# Nanobody mutations at a helix and strand of the tail terminator

This site on the tail terminator poses a problem of mixed chemistry. A helix displays leucine and valine side chains among polar and acidic ones, and a nearby loop and strand add proline, tyrosine and arginine. A binder has to cover the nonpolar surface while leaving polar groups either a partner or access to water.

Target sequence: MATDSAPSIHRVLVAWLSPLGKVSTRRLSGDPLPHRVVRRVDGRDVPEEGSDSAVVSVHTFAASDEAAENEAELTHQRMLELVVNPLTEIPVGGGVVARIDYARVLMKPVLVEYDDDGHLVRHVGRYEIGVQYI

Starting nanobody (VHH) sequence: EVQLVESGGGLVQPGRSLTLSCAASGFTVEDYVVGWYRQAPGKQRELVAAIFDDFTLYADSVKGRFTISRDNAKNSIYLQMNSLRPEDTALYYCAARQQSYAFASYWGQGTQVTVSS

This is the structural model for those sequences.
């Protein structure tokens, strides 16, 4: 049972990636492009200690192969800021700050799927993020 | 045995340049997040610049003046310091960490940079 006060890694990464454009936790039909979607795929949280060791995928969607590659590079560069600058603090609302104790690249963004004739192109990268909520 | 050995520090006049070098042994710099830190008297140690893969990050106070680089063949990293100012005076450390740790696992002994007229 998670505590009511524990924020989620999704809120953290939505906040971190928001300077790049639309960021959310799922893509709905008609959502604008480019679009970044954050999904937790694994990890271990310790809510009583306010910590999380999350594995996440960050999906970058765009309308063409070239746009998707460029936007995925921007996504990756933004995540690399966390990799090279540990202890970055990210406000996540409600007076809570997420301190990123570490970030690790598990998979650099790669093309995973494109929809019918390339009108929706997706790159996916994976990262492990160690977070302490303070 | 892991070692990081800094060199290139010294006394310089404001506006001049220095290049710091950090030779690593016992591990491959390419596989680590490697960087330069500095500590001035009475201040906490601060990150100056870091490099991982080809991505670099700089402290705001040194952007545009300092450049970090890596030479994988020599297993070394460098800090080119241009337009030096008195506030850059500090003991400069080379440090390395794996991505999964917040703090550096390996540190050099430091090299002193003193900028004064």
């Amino acid at each position: 049972m998670a505590t009511d006060s524990a924020p989620s890694i999704h809120r953290v990464l939505v906040a971190w990636l928001s300077p790049l454009g639309k960021v959310s936790t799922r893509r709905l039909s008609g959502d604008p492009l480019p679009h970044r979607v954050v999904r937790r795929v694994d990890g271990r949280d310790v809510p009583e200690e306010g910590s999380d060791s999350a594995v996440v995928s960050v999906h970058t969607f765009a309308a063409s192969d070239e746009a998707a590659e460029n936007e995925a590079e921007l996504t990756h560069q933004r995540m690399l800021e966390l990799v090279v600058n540990p202890l970055t603090e990210i406000p996540v609302g409600g007076g809570v700050v997420a301190r990123i104790d570490y970030a690790r690249v598990l998979m650099k963004p790669v093309l995973v799927e494109y929809d019918d004739d390339g009108h929706l192109v997706r790159h996916v990268g994976r990262y492990e993020i160690g977070v302490q909520y303070i | 045995e892991v070692q990081l050995v800094e060199s290139g520090g010294g006394l310089v006049q404001p506006g001049r340049s220095l290049t710091l070098s950090c030779a690593a042994s016992g591990f491959t710099v390419e596989d680590y997040v490697v960087g330069w830190y500095r500590q001035a008297p009475g201040k906490q140690r601060e990150l100056v610049a870091a490099i991982f893969d080809d991505f670099t990050l700089y402290a705001d106070s040194v952007k545009g003046r300092f450049t970090i680089s890596r030479d994988n063949a020599k297993n070394s990293i460098y800090l080119q310091m241009n337009s030096l100012r008195p506030e850059d005076t500090a003991l400069y450390y080379c440090a390395a960490r794996q991505q999964s740790y917040a703090f550096a696992s390996y540190w050099g002994q430091g090299t002193q940079v003193t900028v004064s007229s």

All structures and changes in binding described here are computational predictions, not measurements. Residues are numbered sequentially along each chain, not by an antibody scheme. Mutations are always in the binder, whose variable loops are CDR1, CDR2 and CDR3.

## CDR2 and the middle of CDR3

Asp53→Lys + Leu57→Ile + Ala102→Arg underperforms the starting design in silico. In CDR2, Lys53 gives up the aspartate's salt bridge to target Lys108, while Ile57 keeps the leucine's contacts with target Val84 and Asn85. In CDR3, Arg102 forms a salt bridge to target Asp101, but it loses the alanine's contact with target Leu87 and approaches the positively charged target Arg99. Repulsion may offset the new pairing, although no mutation is tested alone.

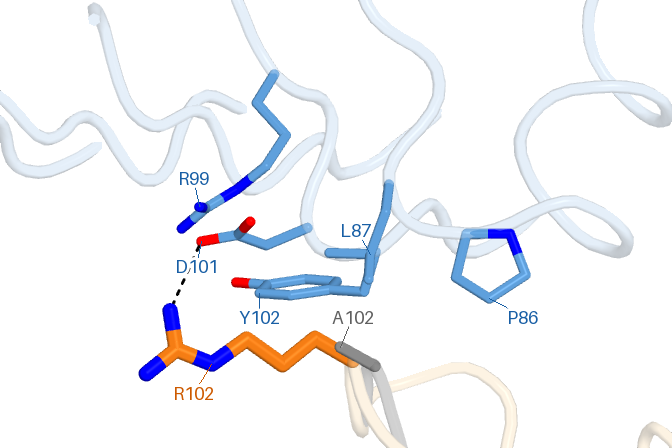
Ala102→Arg near target Leu87, Arg99 and Asp101, with the old side chain in gray, the new one in orange and target residues in blue. Each close-up shows one of several predicted models, with close polar atoms joined by dashes; some don't hold up in repeat predictions, and the text doesn't count them.

Phe52→Tyr + Ser100→Ala + Ala102→Pro gives a predicted gain over the starting design. Tyr52 in CDR2 keeps the phenylalanine's contact with target Leu80 but not with Val83. In CDR3, Ala100 rests against target Tyr102, which serine only grazes, and Pro102 lies against target Pro86 and Leu87, where alanine meets Leu87 and Asp101. Closer nonpolar contact and a loop stiffened by proline are plausible contributors. All three mutations carry forward as the best design so far.

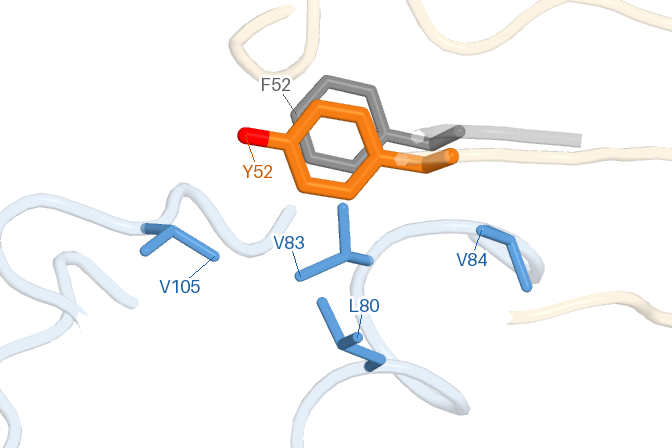
Phe52→Tyr beside target Leu80, Val83, Val84 and Val105.

With Val33→Met + Ala100→Leu + Pro102→His, the modelled interaction gets much weaker than in the best design so far. The mutations replace compact side chains that fit against the target: Val33 of CDR1 against Val84, Ala100 against Tyr102, and Pro102 against Pro86 and Leu87. The larger replacements may crowd these surfaces, but the binder cannot be placed reliably, so its new contacts are unknown.

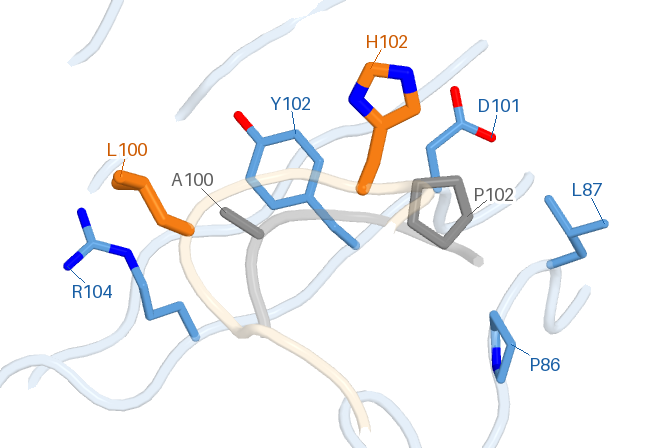
Pro102→His and Ala100→Leu with target Pro86, Leu87, Tyr102 and Arg104.

## The rim of the interface

Glu30→Ser + Asp53→Glu + Phe103→Trp leaves the modelled interaction essentially unchanged and is not retained. Position 30 in CDR1 has no lasting target contact with either side chain. Glu53 preserves the negative charge and the salt bridge to target Lys108. In CDR3, Trp103 loses the phenylalanine's contact with target Leu87, which suggests that this contact is dispensable.

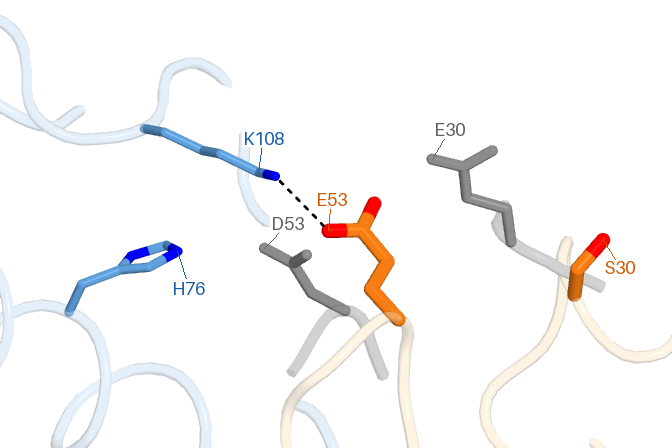
Asp53→Glu and Glu30→Ser, shown with target His76 and Lys108.

## Contacts along the target helix and strand

A large predicted loss follows Tyr52→Phe + Phe55→Tyr + Pro102→Gly. In the best design so far, Phe55 of CDR2 spans Gln77, Leu80, Glu81 and Val84 on the target helix, and Tyr52 also meets Leu80. A hydroxyl at position 55 could be hard to accommodate, and glycine could loosen the CDR3 segment facing target Pro86 and Leu87. Neither idea can be checked without a dependable structure, though Phe52 is a less likely cause because the starting design tolerates it.

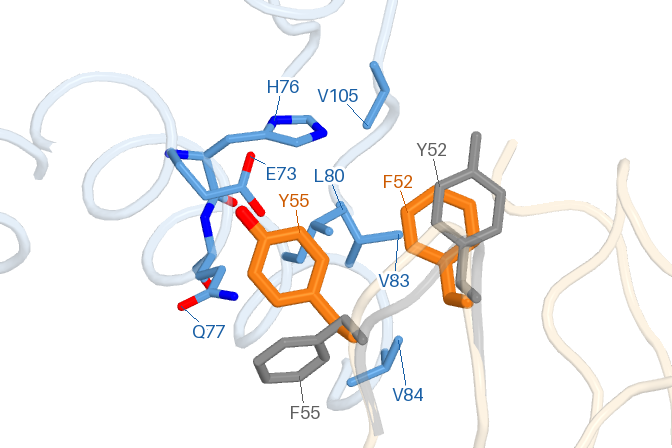
Phe55→Tyr and Tyr52→Phe, laid onto the earlier design's pose, with target Gln77, Leu80, Val83 and Val84.

Asp53→Tyr + Arg97→Val + Pro102→Gly underperforms by a wide margin in silico. Arg97 in CDR3 donates a hydrogen bond to the backbone of target Val83 and lies against target Pro86, whereas the valine side chain is short and cannot form hydrogen bonds. The design also removes the charge that pairs with target Lys108 and again exchanges proline for flexible glycine. Its binding geometry is uncertain, and these effects cannot be separated.

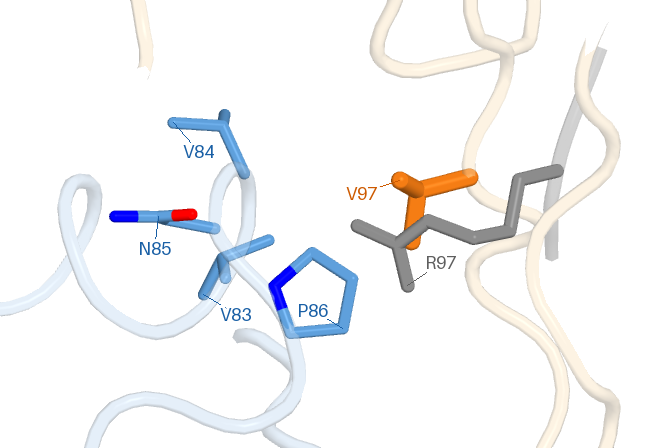
Arg97→Val beside target Val83, Val84, Asn85 and Pro86.

Glu30→Ser + Asp53→Glu + Ala100→Glu performs about as well in silico as the best design so far, which stays in place. Ser30 again finds no steady partner, and Glu53 maintains the salt bridge to target Lys108. Position 100 exchanges contact with target Tyr102 for contact with target Arg104. The charges are complementary, but no salt bridge appears, so glutamate seems tolerated without offering an advantage.

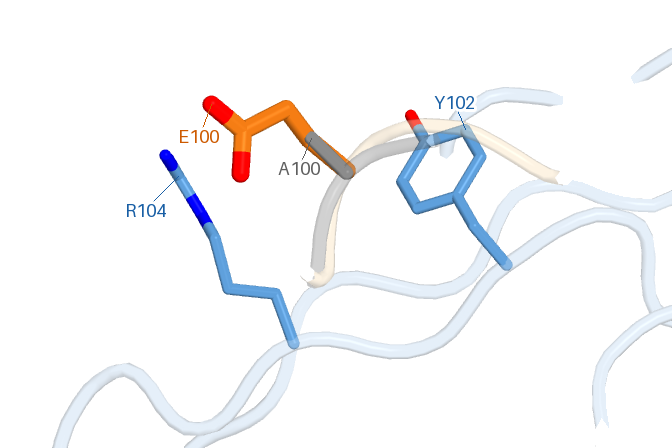
Ala100→Glu with target Tyr102 and Arg104.

For Tyr52→Trp + Gln99→Ser + Ala100→Leu, the predicted loss is large. Gln99 in CDR3 links two parts of the target, touching Val83 on the helix and Arg104 on the strand while hydrogen bonding to the backbone of Val105. Serine is probably too short to do the same. Tryptophan and leucine also add bulk where their predecessors meet target Leu80 and Tyr102, but no trustworthy arrangement emerges to show whether they fit.

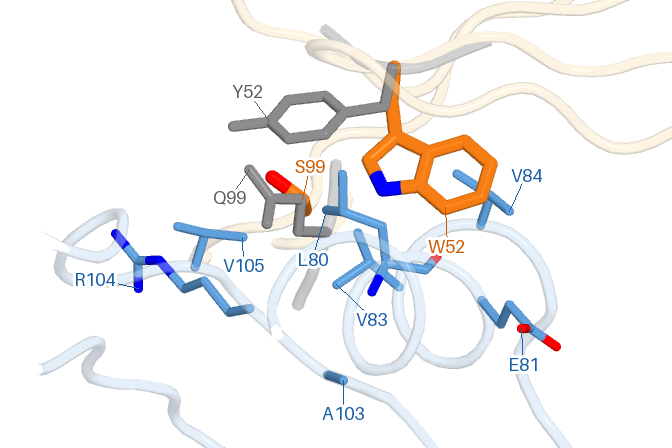
Gln99→Ser and Tyr52→Trp, laid onto the earlier design's pose, with target Leu80, Val83, Arg104 and Val105.

Phe55→Leu + Leu57→Arg + Arg97→Tyr makes the modelled interaction far weaker. The design loses the broad ring covering the target helix, places a charge where leucine meets target Val84 and Asn85, and removes the arginine that reaches the backbone of target Val83. Disturbing several helix contacts at once could explain the result, although the positions of the new side chains are unresolved.

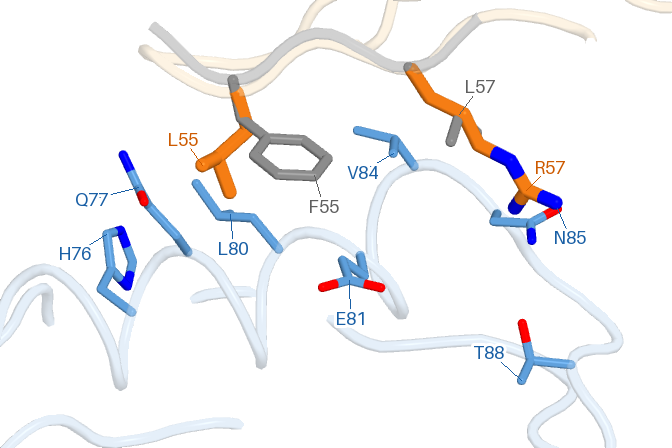
Leu57→Arg and Phe55→Leu, laid onto the earlier design's pose, with target Gln77, Leu80, Glu81, Val84 and Asn85.

Tyr52→Val + Leu57→Arg + Tyr101→Leu underperforms the best design so far in silico. Arg57 keeps the contacts with target Val84 and Asn85 and adds a salt bridge to Glu81 and a hydrogen bond to Asn85. Val52, however, touches target Val83 and Val84 in place of Leu80, and binder Pro102 loses target Leu87. Position 101 in CDR3 only brushes target Tyr102, before and after. The new polar bonds, which compete with water, may not compensate for losing the aromatic ring over target Leu80.

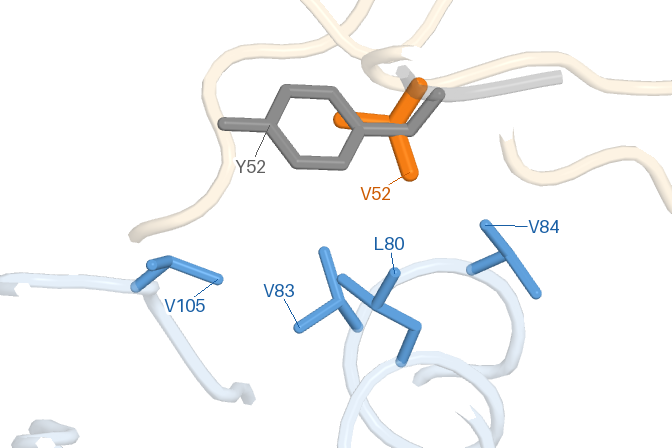
Tyr52→Val beside target Leu80, Val83, Val84 and Val105.

Combining Phe55→Tyr + Leu57→Thr + Gln99→Leu brings a large predicted loss. Leucine cannot reproduce a side-chain hydrogen bond to the backbone of target Val105, threonine offers target Val84 less nonpolar surface, and tyrosine adds a hydroxyl to the ring on the helix. The complex is too uncertain for contacts to be assigned. Both designs containing Tyr55 fare badly, but each has other plausible causes.

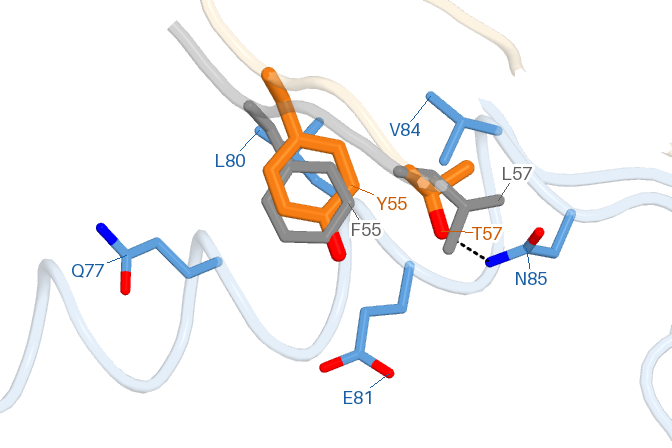
Phe55→Tyr and Leu57→Thr with target Gln77, Leu80, Glu81, Val84 and Asn85.

## Flanking positions and the CDR3 contacts

Val34→Met + Asp53→Gly + Phe103→Trp outperforms the best design so far in silico, and all three mutations carry forward. Their own contacts do not explain the gain. Position 34 in CDR1 stays off the target, Gly53 gives up the salt bridge to target Lys108, and Trp103 leaves target Leu87 and only skims Arg104.

The binder instead appears to settle differently. Its framework Leu47 now meets target Asn85, and Ala50 and Leu57 of CDR2 gain target Val84 and Glu81, respectively. Arg97 hydrogen bonds to the backbone of both target Val83 and Val84, while Gln99 loses its contact with Val83. Pro102 moves to target Tyr102 and Arg104, and Ala100 makes a backbone hydrogen bond with that arginine. Glycine's flexibility or altered internal packing around Met34 might permit this shift.

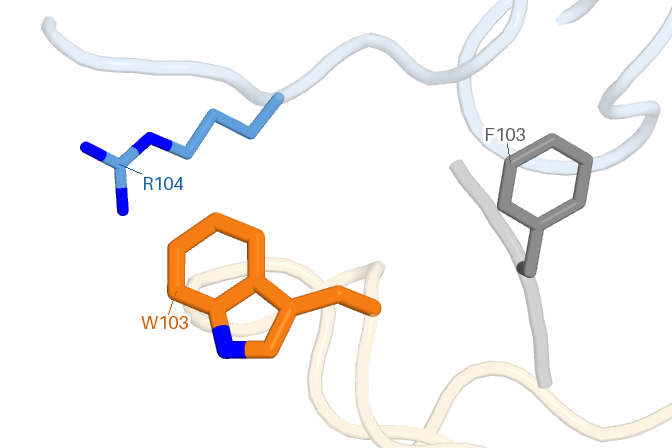
Phe103→Trp near target Arg104, with the old binder laid onto the new pose.

Relative to this new best design, Arg97→Tyr + Gln99→Ile + Pro102→Ala sharply weakens the modelled interaction. It replaces both side chains that hydrogen bond to the target backbone, at Val83 and Val84 on the helix and Val105 on the strand. Isoleucine has no polar side-chain group, tyrosine is unlikely to match arginine's geometry, and alanine presents less surface to target Tyr102 and Arg104. These remain inferences, since the mutant has no well-defined placement.

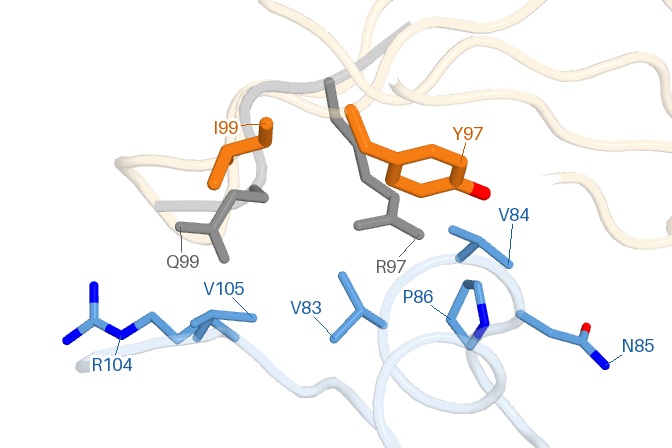
Arg97→Tyr and Gln99→Ile, laid onto the earlier design's pose, with target Val83, Val84, Pro86, Arg104 and Val105.

Tyr52→Val + Arg97→Phe + Ala100→Asp produces a large predicted loss. Phenylalanine cannot supply arginine's hydrogen bonds to the end of the target helix, valine removes the ring over target Leu80, and aspartate might disturb the backbone hydrogen bond to target Arg104. The new contacts cannot be read with confidence. Every design that replaces Arg97 falls far behind, although always with other mutations present.

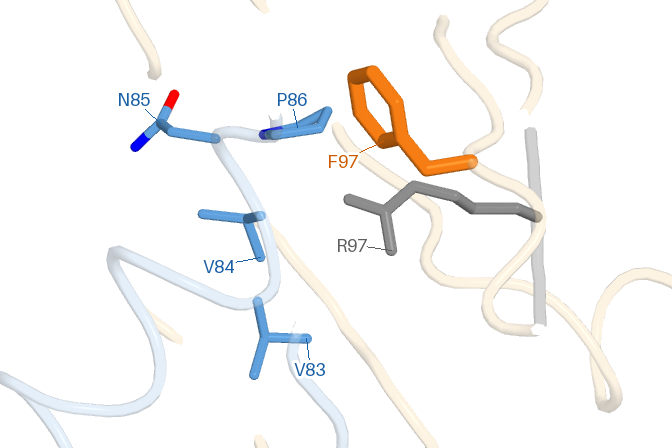
Arg97→Phe beside target Val83, Val84, Asn85 and Pro86.

With Glu30→Ser + Asp54→Thr + Ser105→Ala, the design underperforms the best so far in silico. These positions, in CDR1, CDR2 and CDR3 respectively, make no persistent target contact before or after mutation. Elsewhere, Tyr52 gains target Val83, and Gln99 trades its close packing against target Val105 for a backbone hydrogen bond to target Arg104. The contacts offer no clear explanation, and an indirect effect on loop shape is possible.

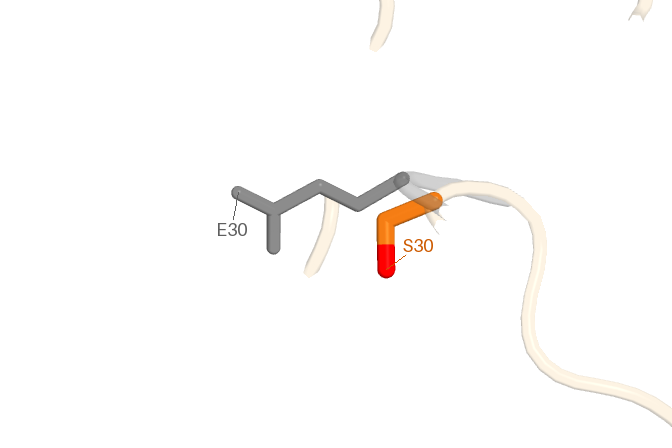
Glu30→Ser, with no target residue near enough to be drawn.

## The interface as a whole

The best design overall carries Val34→Met + Phe52→Tyr + Asp53→Gly + Ser100→Ala + Ala102→Pro + Phe103→Trp. It far outperforms the starting design in silico, and its interface is predicted with moderate confidence.

Final sequence: EVQLVESGGGLVQPGRSLTLSCAASGFTVEDYVMGWYRQAPGKQRELVAAIYGDFTLYADSVKGRFTISRDNAKNSIYLQMNSLRPEDTALYYCAARQQAYPWASYWGQGTQVTVSS

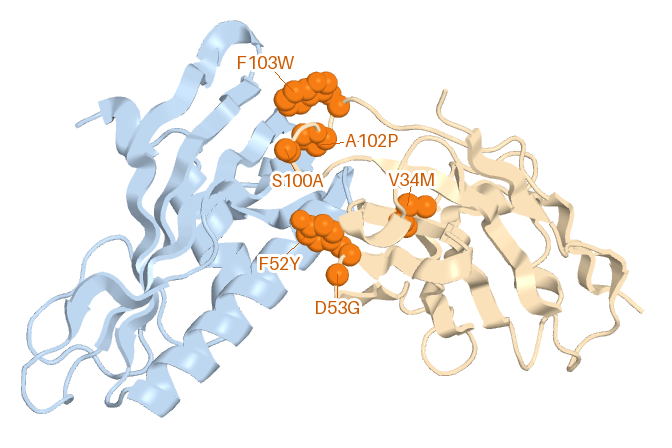
The whole final complex, with the target in pale blue, the binder in pale orange and side chains that differ from the start as orange spheres.

The predictions favor a binder that covers the target helix with nonpolar side chains and hydrogen bonds to the adjoining backbone. Aromatic rings at binder positions 52 and 55 cover target Leu80, while Val33, Ala50, Phe55 and Leu57 surround target Val84. Long polar side chains suit positions 97 and 99, with arginine reaching the backbone of target Val83 and Val84 and glutamine that of target Val105. Compact Ala100 and Pro102 suit the target strand around Tyr102 and Arg104.

Salt bridges appear less important, since the best design lacks the one to target Lys108, and designs that add one to target Asp101 or Glu81 show predicted losses. The predictions argue against replacing Phe55, Arg97 or Gln99, and against valine or tryptophan at position 52, leucine at 100, and glycine or a bulky residue at 102. Because the mutations come in groups, each of these preferences is an inference from combined effects.